Side-chain changes in a minibinder against a helix-turn-helix regulator

The site on this helix-turn-helix transcriptional regulator from Gammaproteobacteria posed a problem of mixed chemistry. Long, positively charged arginines and lysines shared a mostly helical surface with alanines, an isoleucine and several other polar side chains. Covering the nonpolar parts of such a surface also takes water away from their charged neighbours, a cost that a binder has to repay.

Target sequence: MTKLNIIGSQVRALRKSQKLTQEELATKCNLLGFDVSRSTLAKIEAEIRQVTDIELFIIAKALNININQLFII

Starting binder, 79 residues: SLEEEAIKAVLRYDDDPIIDLVIDVFEGAGEEEIERKFKELLRMLEERLRAGTGKLKDPEKRRLAREAIAALKRWLAAQ

Computed backbone of the complex, before any changes:
């Protein structure tokens, strides 16, 4: 089965380490300009939805991390 | 893992009431709660396929529902 992104598991791990729900992370992403639903975020975390570089940048900002941390997999 | 396969298959099906059950699993449900939720998901999907209504008039949605059912059954059989 082909992954549609390679960073979703790390997004989930970092989100959970900050004790954020998927809805809370989606809200943070929306405030930064990535209009994402909770269910779409779940698909990103499960690696069954593609993610653009713009979307990756916003996810990293929403998590308050260096984008490089998403690639420690 | 069979759990990851079941979660992915349900997420590909993408039905709002069912996705809520899967998201509860993502938020750290214990093993007993996961089994209860997966049994509920299986029951709901099988009934919807039998009824053939709503989104399940679409052949692709029917295929995805069958894949989710198969993945859930594999996980439950391994418990």
């Amino acid at each position: 089965m082909t992954k549609l992104n390679i960073i979703g598991s790390q997004v989930r791990a970092l989100r959970k380490s900050q004790k954020l729900t998927q809805e809370e992370l989606a809200t943070k992403c929306n405030l930064l300009g990535f209009d994402v639903s909770r269910s779409t975020l779940a698909k990103i975390e499960a690696e069954i939805r593609q993610v653009t570089d713009i979307e990756l940048f916003i996810i990293a900002k929403a998590l308050n991390i260096n984008i490089n941390q998403l690639f420690i997999i | 893992s069979l759990e990851e396969e079941a979660i992915k298959a349900v997420l590909r099906y993408d039905d709002d009431p069912i996705i809520d059950l899967v998201i509860d699993v993502f938020e750290g449900a214990g093993e007993e709660e996961i089994e209860r939720k997966f049994k509920e998901l299986l029951r709901m999907l099988e009934e919807r396929l039998r009824a053939g209504t709503g989104k399940l008039k679409d052949p692709e949605k029917r295929r995805l529902a069958r894949e989710a059912i198969a993945a859930l059954k594999r996980w439950l059989a391994a418990q």

All structures and outcomes here were computed predictions, and none was measured. Each mutant was made from the best design so far, called the baseline, and compared with it. The first baseline was the starting binder, which could not be placed reliably on the target.

Introducing K to L at position 8, in the binder's first helix, lowered its predicted affinity. The change traded a flexible, charged side chain for a hydrophobic one. Neither version had a dependable placement, so no contact could explain the loss, and K8 stayed.

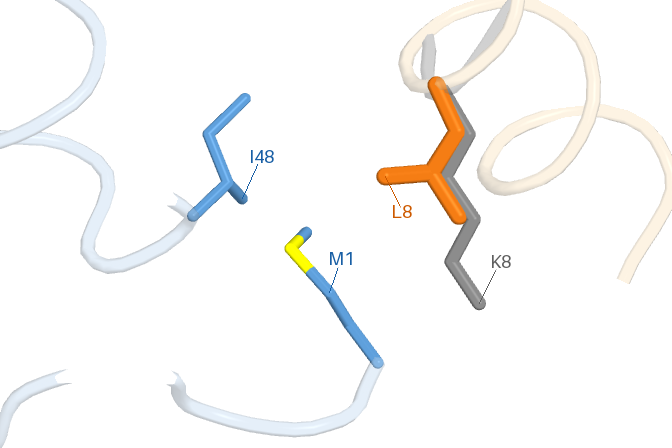
K to L at position 8, with the old binder laid onto the new pose, the old side chain in gray, the new one in orange, and target M1 and I48 in blue. Throughout, dashed lines are the polar contacts of just the one model drawn; the text follows the consensus of the predictions, so the two can differ.

Binding was examined for the mutant with R to L at position 12 and F to Y at position 26, and the prediction was a loss relative to the baseline. The first helix gave up a charge and the second gained a hydroxyl. The complex remained uncertain, and neither change was kept.

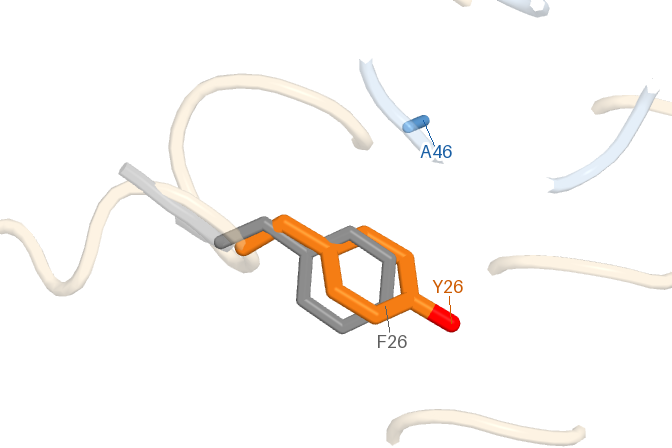
F to Y at position 26 with target A46, the old binder laid onto the new pose.

Within the binder's first two helices, R to V at position 12 and I to S at position 19 disfavored predicted binding. Both new residues generally suit a helix less well than those they replaced, which may have mattered, but there were no trustworthy contacts to interpret. The baseline stood.

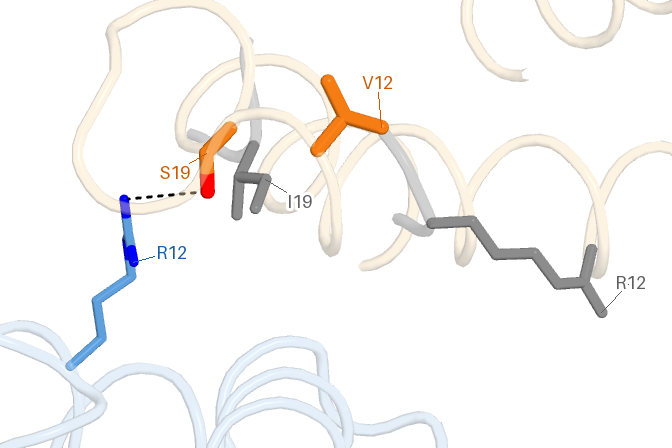
R to V at position 12 and I to S at position 19 with target R12, the old binder overlaid on the new pose.

When the binder carried I to L at position 19 and F to L at position 26, its expected affinity fell. Both second-helix positions stayed hydrophobic while changing shape. No clear docking arrangement emerged to explain the result, and the pair was dropped.

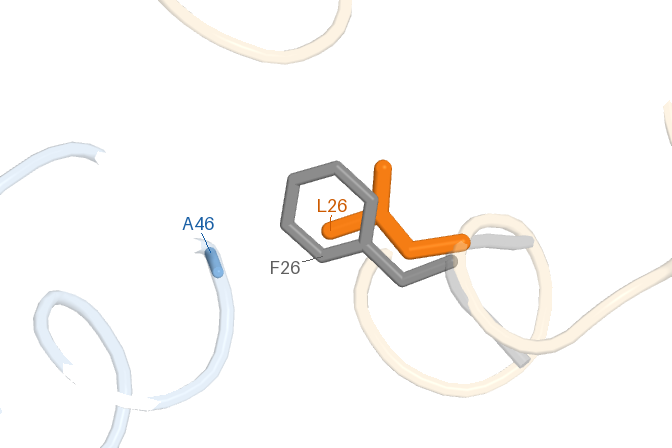
F to L at position 26 with target A46, the old binder superimposed on the new pose.

Following D to Y at position 14, the binder was predicted to bind more weakly. An aromatic ring replaced a small acid in the loop between the first two helices. With the interface unresolved before and after, the cause was unclear, and D14 was retained.

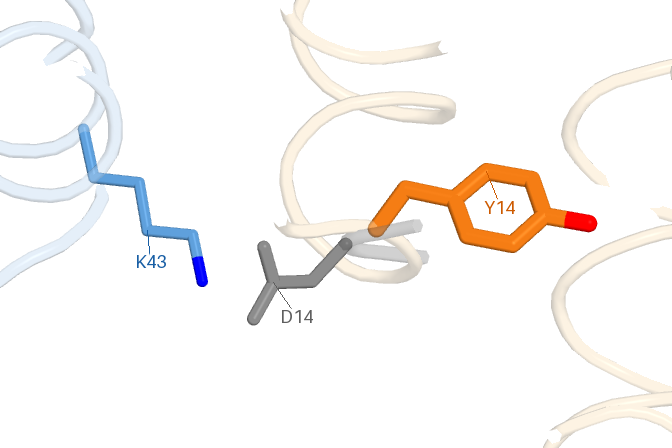
D to Y at position 14, shown with target K43.

The mutant with K to T at position 8 and E to Y at position 27 was flagged in the prediction as probably looser than the baseline. It removed a charge from each of the first two helices. Its position on the target was still in doubt, and the starting sequence remained the baseline.

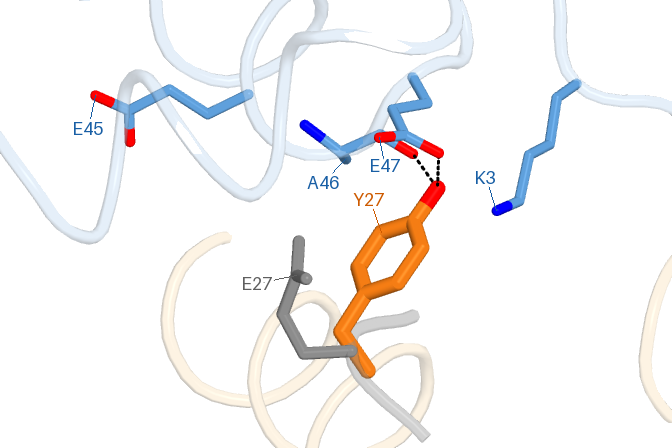
E to Y at position 27 with target K3, E45, A46 and E47, the old binder laid onto the new pose.

Introducing F to M at position 26 and E to D at position 27 raised predicted affinity greatly. Where the baseline had no reliable placement, this mutant had a defined interface. Binder M26 lay against target R12, A42 and E45, and its backbone hydrogen-bonded to target R12 and R15. Binder D27 formed a salt bridge with target R15, touched target T21 and hydrogen-bonded to the backbone of target Q22.

Flexible methionine may have fitted this surface better than a rigid ring, while the shorter acid may have held its charge at a more suitable distance. This mutant alone could not divide the credit, and both changes entered the baseline.

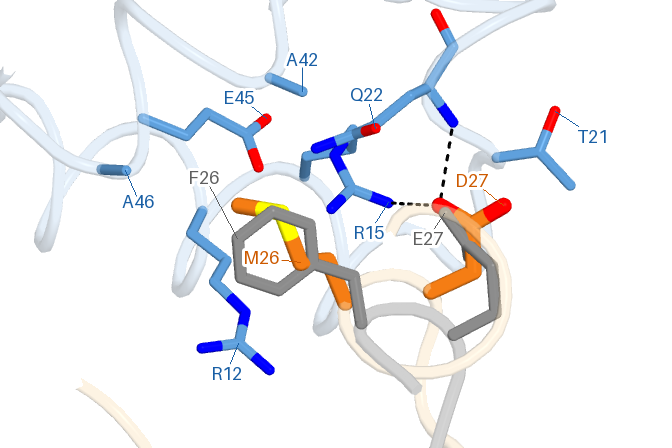
F to M at position 26 and E to D at position 27, with target R12, R15, T21, Q22, A42, E45 and A46.

For L to V at position 11, the computed result was a loss of binding relative to the baseline. From the first helix, L11 had reached target A42, K43 and I48. Valine kept K43 and I48 but met A46 in place of A42. Binder K8 exchanged its contact with target I48 for a salt bridge to target E47, and binder R12 picked up target M1. These additions apparently did not make up for leucine's longer reach, and L11 stayed.

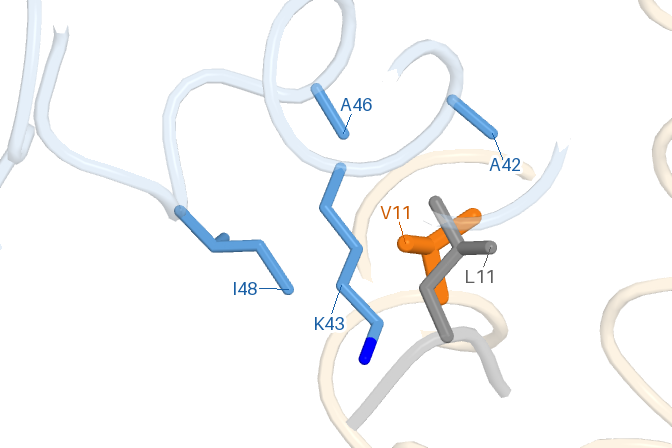
L to V at position 11, with target A42, K43, A46 and I48.

Within the binding region, D to E at position 14 and M to Y at position 26 strongly disfavored predicted binding. Binder D14 had made a salt bridge with target K43, and M26 had rested against target R12, A42 and E45. The mutant could no longer be docked with confidence. Either the longer acid or the bulky ring could have spoiled the fit, and both were discarded.

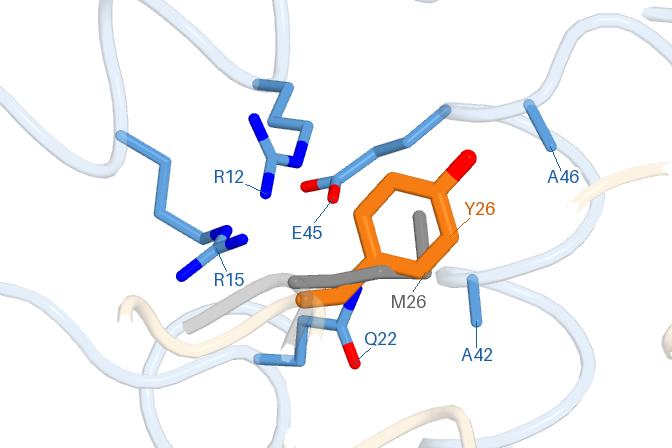
M to Y at position 26, with target R12, R15, Q22, A42, E45 and A46.

When the binder carried L to A at position 41, its predicted affinity rose. This third-helix position made no persistent contact with the target as either residue, so contacts did not explain the gain. A smaller side chain might have adjusted how the binder's own helices sat together. A41 was carried forward.

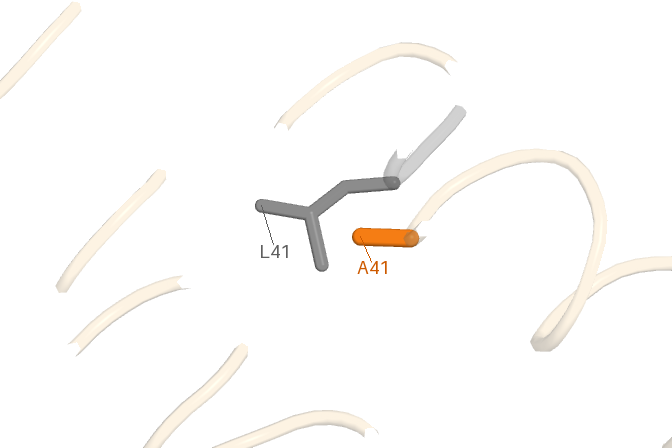
L to A at position 41, with no target residue near enough to be drawn.

Following L to V at position 11 and R to M at position 12, modelled binding was much weaker. Binder L11 had covered target A42, K43 and I48, with binder R12 also leaning on I48, whereas the mutant had no settled placement. Valine had already been unfavorable alone, so the methionine's share of the loss was unknown. The baseline was unchanged.

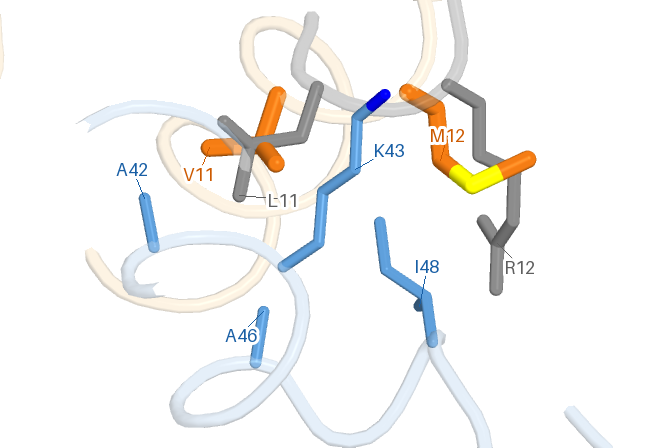
L to V at position 11 and R to M at position 12, with target A42, K43, A46 and I48.

The pairing of K to H at position 8 and M to F at position 26 was flagged as far looser than the baseline in the prediction. Binder H8 touched target A46, where K8 had touched I48. F26 still met target R12, Q22 and A42, but the backbone hydrogen bonds to target R12 and R15 disappeared. Binder L11 also lost target K43 and I48, and binder I23 lost target Q22. The ring may have pushed the binder out of register, though the histidine could have contributed. Neither was kept.

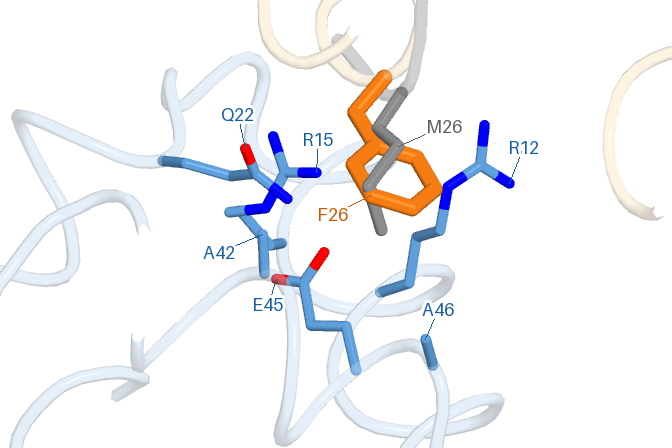
M to F at position 26, with target R12, R15, Q22, A42, E45 and A46.

Introducing R to I at position 12 lowered predicted affinity sharply. Binder R12 had lain against target I48, and with isoleucine the complex became uncertain. A hydrophobic partner evidently did not guarantee that a hydrophobic replacement would help. Arginine may have offered its long carbon chain for packing while leaving its charged tip in water, and it was retained.

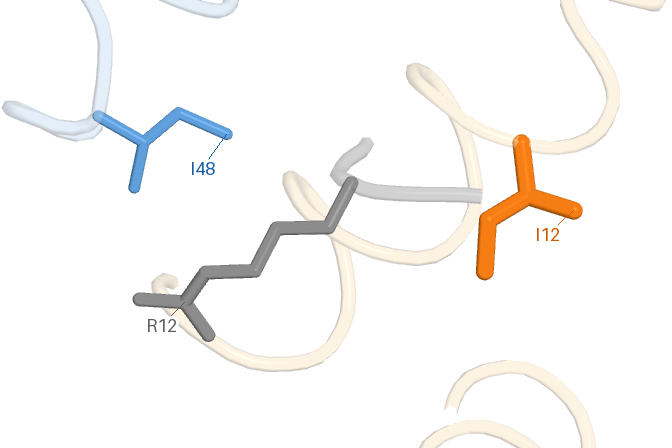
R to I at position 12 with target I48, the mutant laid onto the earlier design's pose.

Binding was examined for D to K at position 20 together with I to A at position 23, and the prediction was a gain over the baseline. Binder D20 had formed a salt bridge with target R38, which K20 only grazed. Binder I23 had contacted target Q22, R38 and A42, whereas A23 sat against R38 and hydrogen-bonded to it through the backbone. Binder D24 took over the salt bridge, and binder M26 left target Q22 while gaining target E45 and A46.

One reading was that the smaller side chain made room for target R38 while the charge reversal steered it toward binder D24. The two effects were not separated, and both changes joined the baseline.

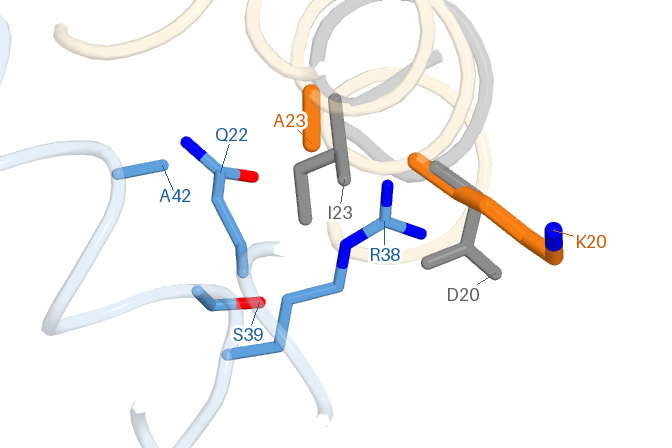
I to A at position 23 and D to K at position 20, with target Q22, R38, S39 and A42.

On the binding face of the second helix, I to Y at position 19 and M to L at position 26 disfavored computed binding. Y19 kept isoleucine's contact with target S39 and added R38, while binder D14 gained a hydrogen bond to target S39 and packing against K43. However, L26 lost target E45 and A46 and the backbone hydrogen bond to target R12. Binder K8 and L11 lost target A46 and I48 respectively, and binder A23 lost its hydrogen bond to target R38. The losses seemed to outweigh the additions, and the baseline stood.

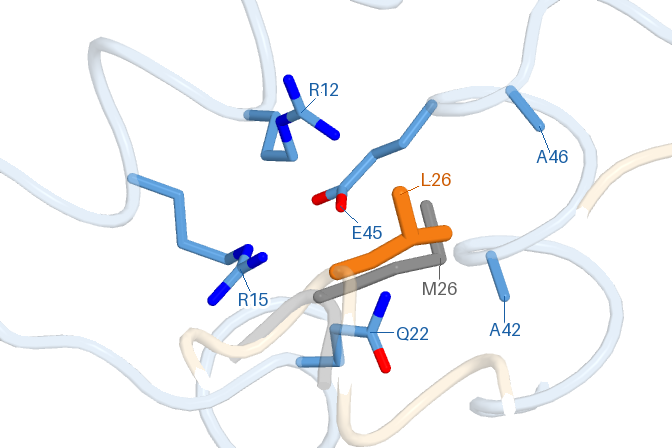
M to L at position 26, with target R12, R15, Q22, A42, E45 and A46.

When the binder carried M to L at position 26 and R to Q at position 48, its expected affinity fell steeply. L26 preserved the backbone hydrogen bonds to target R12 and R15 and touched Q22, but again missed E45 and A46, suggesting that branched leucine lacked methionine's reach. Binder position 48, in the third helix, had no lasting target contact either way, although an indirect effect remained possible. Both changes were dropped.

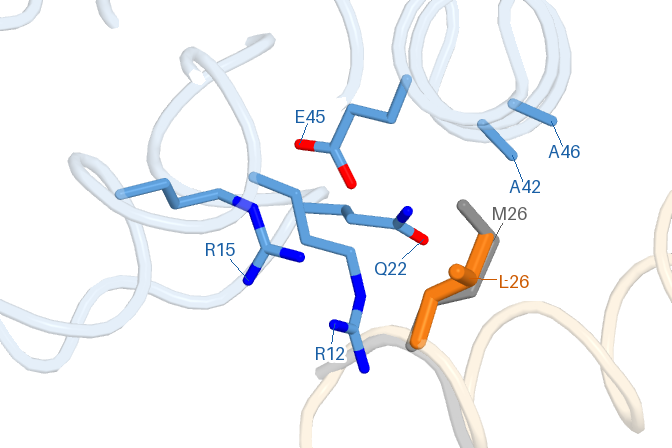
M to L at position 26, shown among target R12, R15, Q22, A42, E45 and A46.

Following D to E at position 16 and I to L at position 19, the binder was predicted to bind about as strongly as before. Near the start of the second helix, E16 preserved the hydrogen bond to target S39, and L19 preserved the packing against it. Binder A23 stopped packing against target R38 at little apparent cost. The conservative pair seemed tolerated but was not adopted.

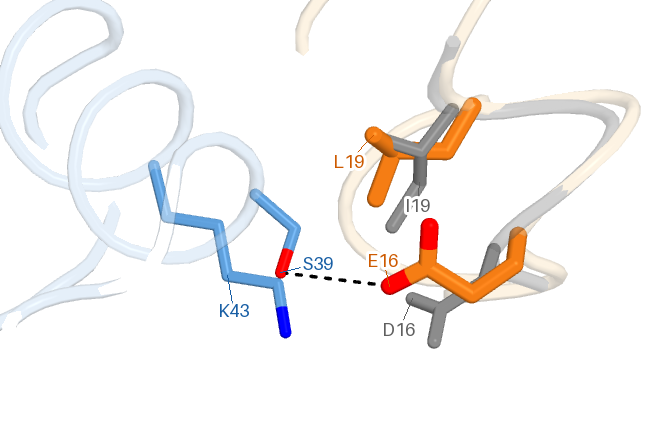
I to L at position 19 and D to E at position 16, with target S39 and K43.

The change of D to N at position 27 was flagged in the prediction as much looser than the baseline. Binder D27 had formed salt bridges with target R15 and R38. Asparagine, similar in size but neutral, kept the packing against target T21 and Q22 and the hydrogen bond to the Q22 backbone, yet offered only a hydrogen bond to R15 in place of the salt bridges. That pointed to the negative charge as the important feature, and D27 stayed.

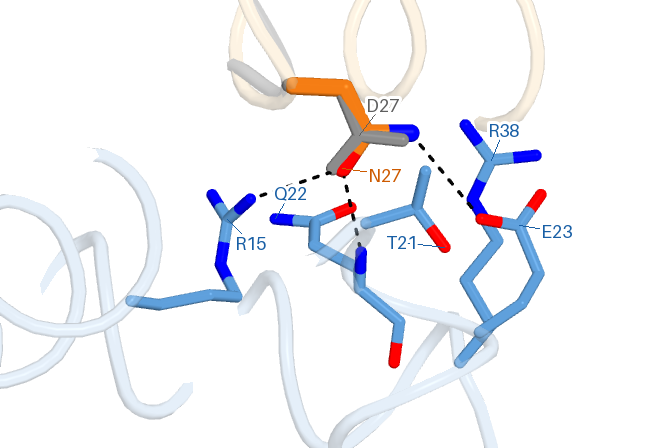
D to N at position 27, with target R15, T21, Q22, E23 and R38.

The best design overall combined D to K at position 20, I to A at position 23, F to M at position 26, E to D at position 27 and L to A at position 41. It ranked far above the start in predicted binding and had a confidently modelled interface.

Final sequence: SLEEEAIKAVLRYDDDPIIKLVADVMDGAGEEEIERKFKEALRMLEERLRAGTGKLKDPEKRRLAREAIAALKRWLAAQ

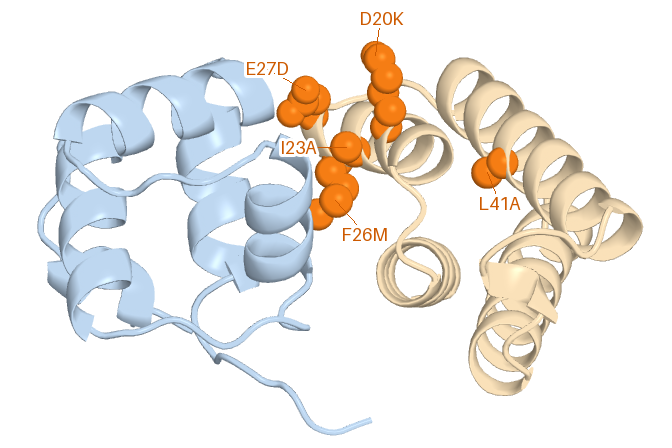
The whole final complex, with the target in pale blue, the binder in pale orange and the side chains that differ from the start as orange spheres.

Taken together, the predictions favored a second helix that met the target's arginines with acids and backbone hydrogen bonds. Binder position 27 called for a negative charge, supplied by aspartate, between target R15 and R38, with binder D24 also pairing with R38. Position 26 favored flexible, unbranched methionine, reaching across target R12, A42, E45 and A46. A small alanine at position 23 was favored in company with lysine at position 20, as was alanine at position 41, away from the interface. Binder positions 16 and 19 accepted a conservative exchange of acid and aliphatic residue beside target S39.

On the first helix, the predictions favored leucine at position 11 against target A42, K43 and I48, flanked by the long side chains of binder K8 and R12. Binder E3 and D14 added salt bridges to target R12 and K43 respectively. The clearest things to avoid were neutralizing position 27, shortening position 11 to valine and placing isoleucine at position 12. Every mutant that replaced M26 with a ring or a leucine also had weaker predicted binding, although each carried a second change.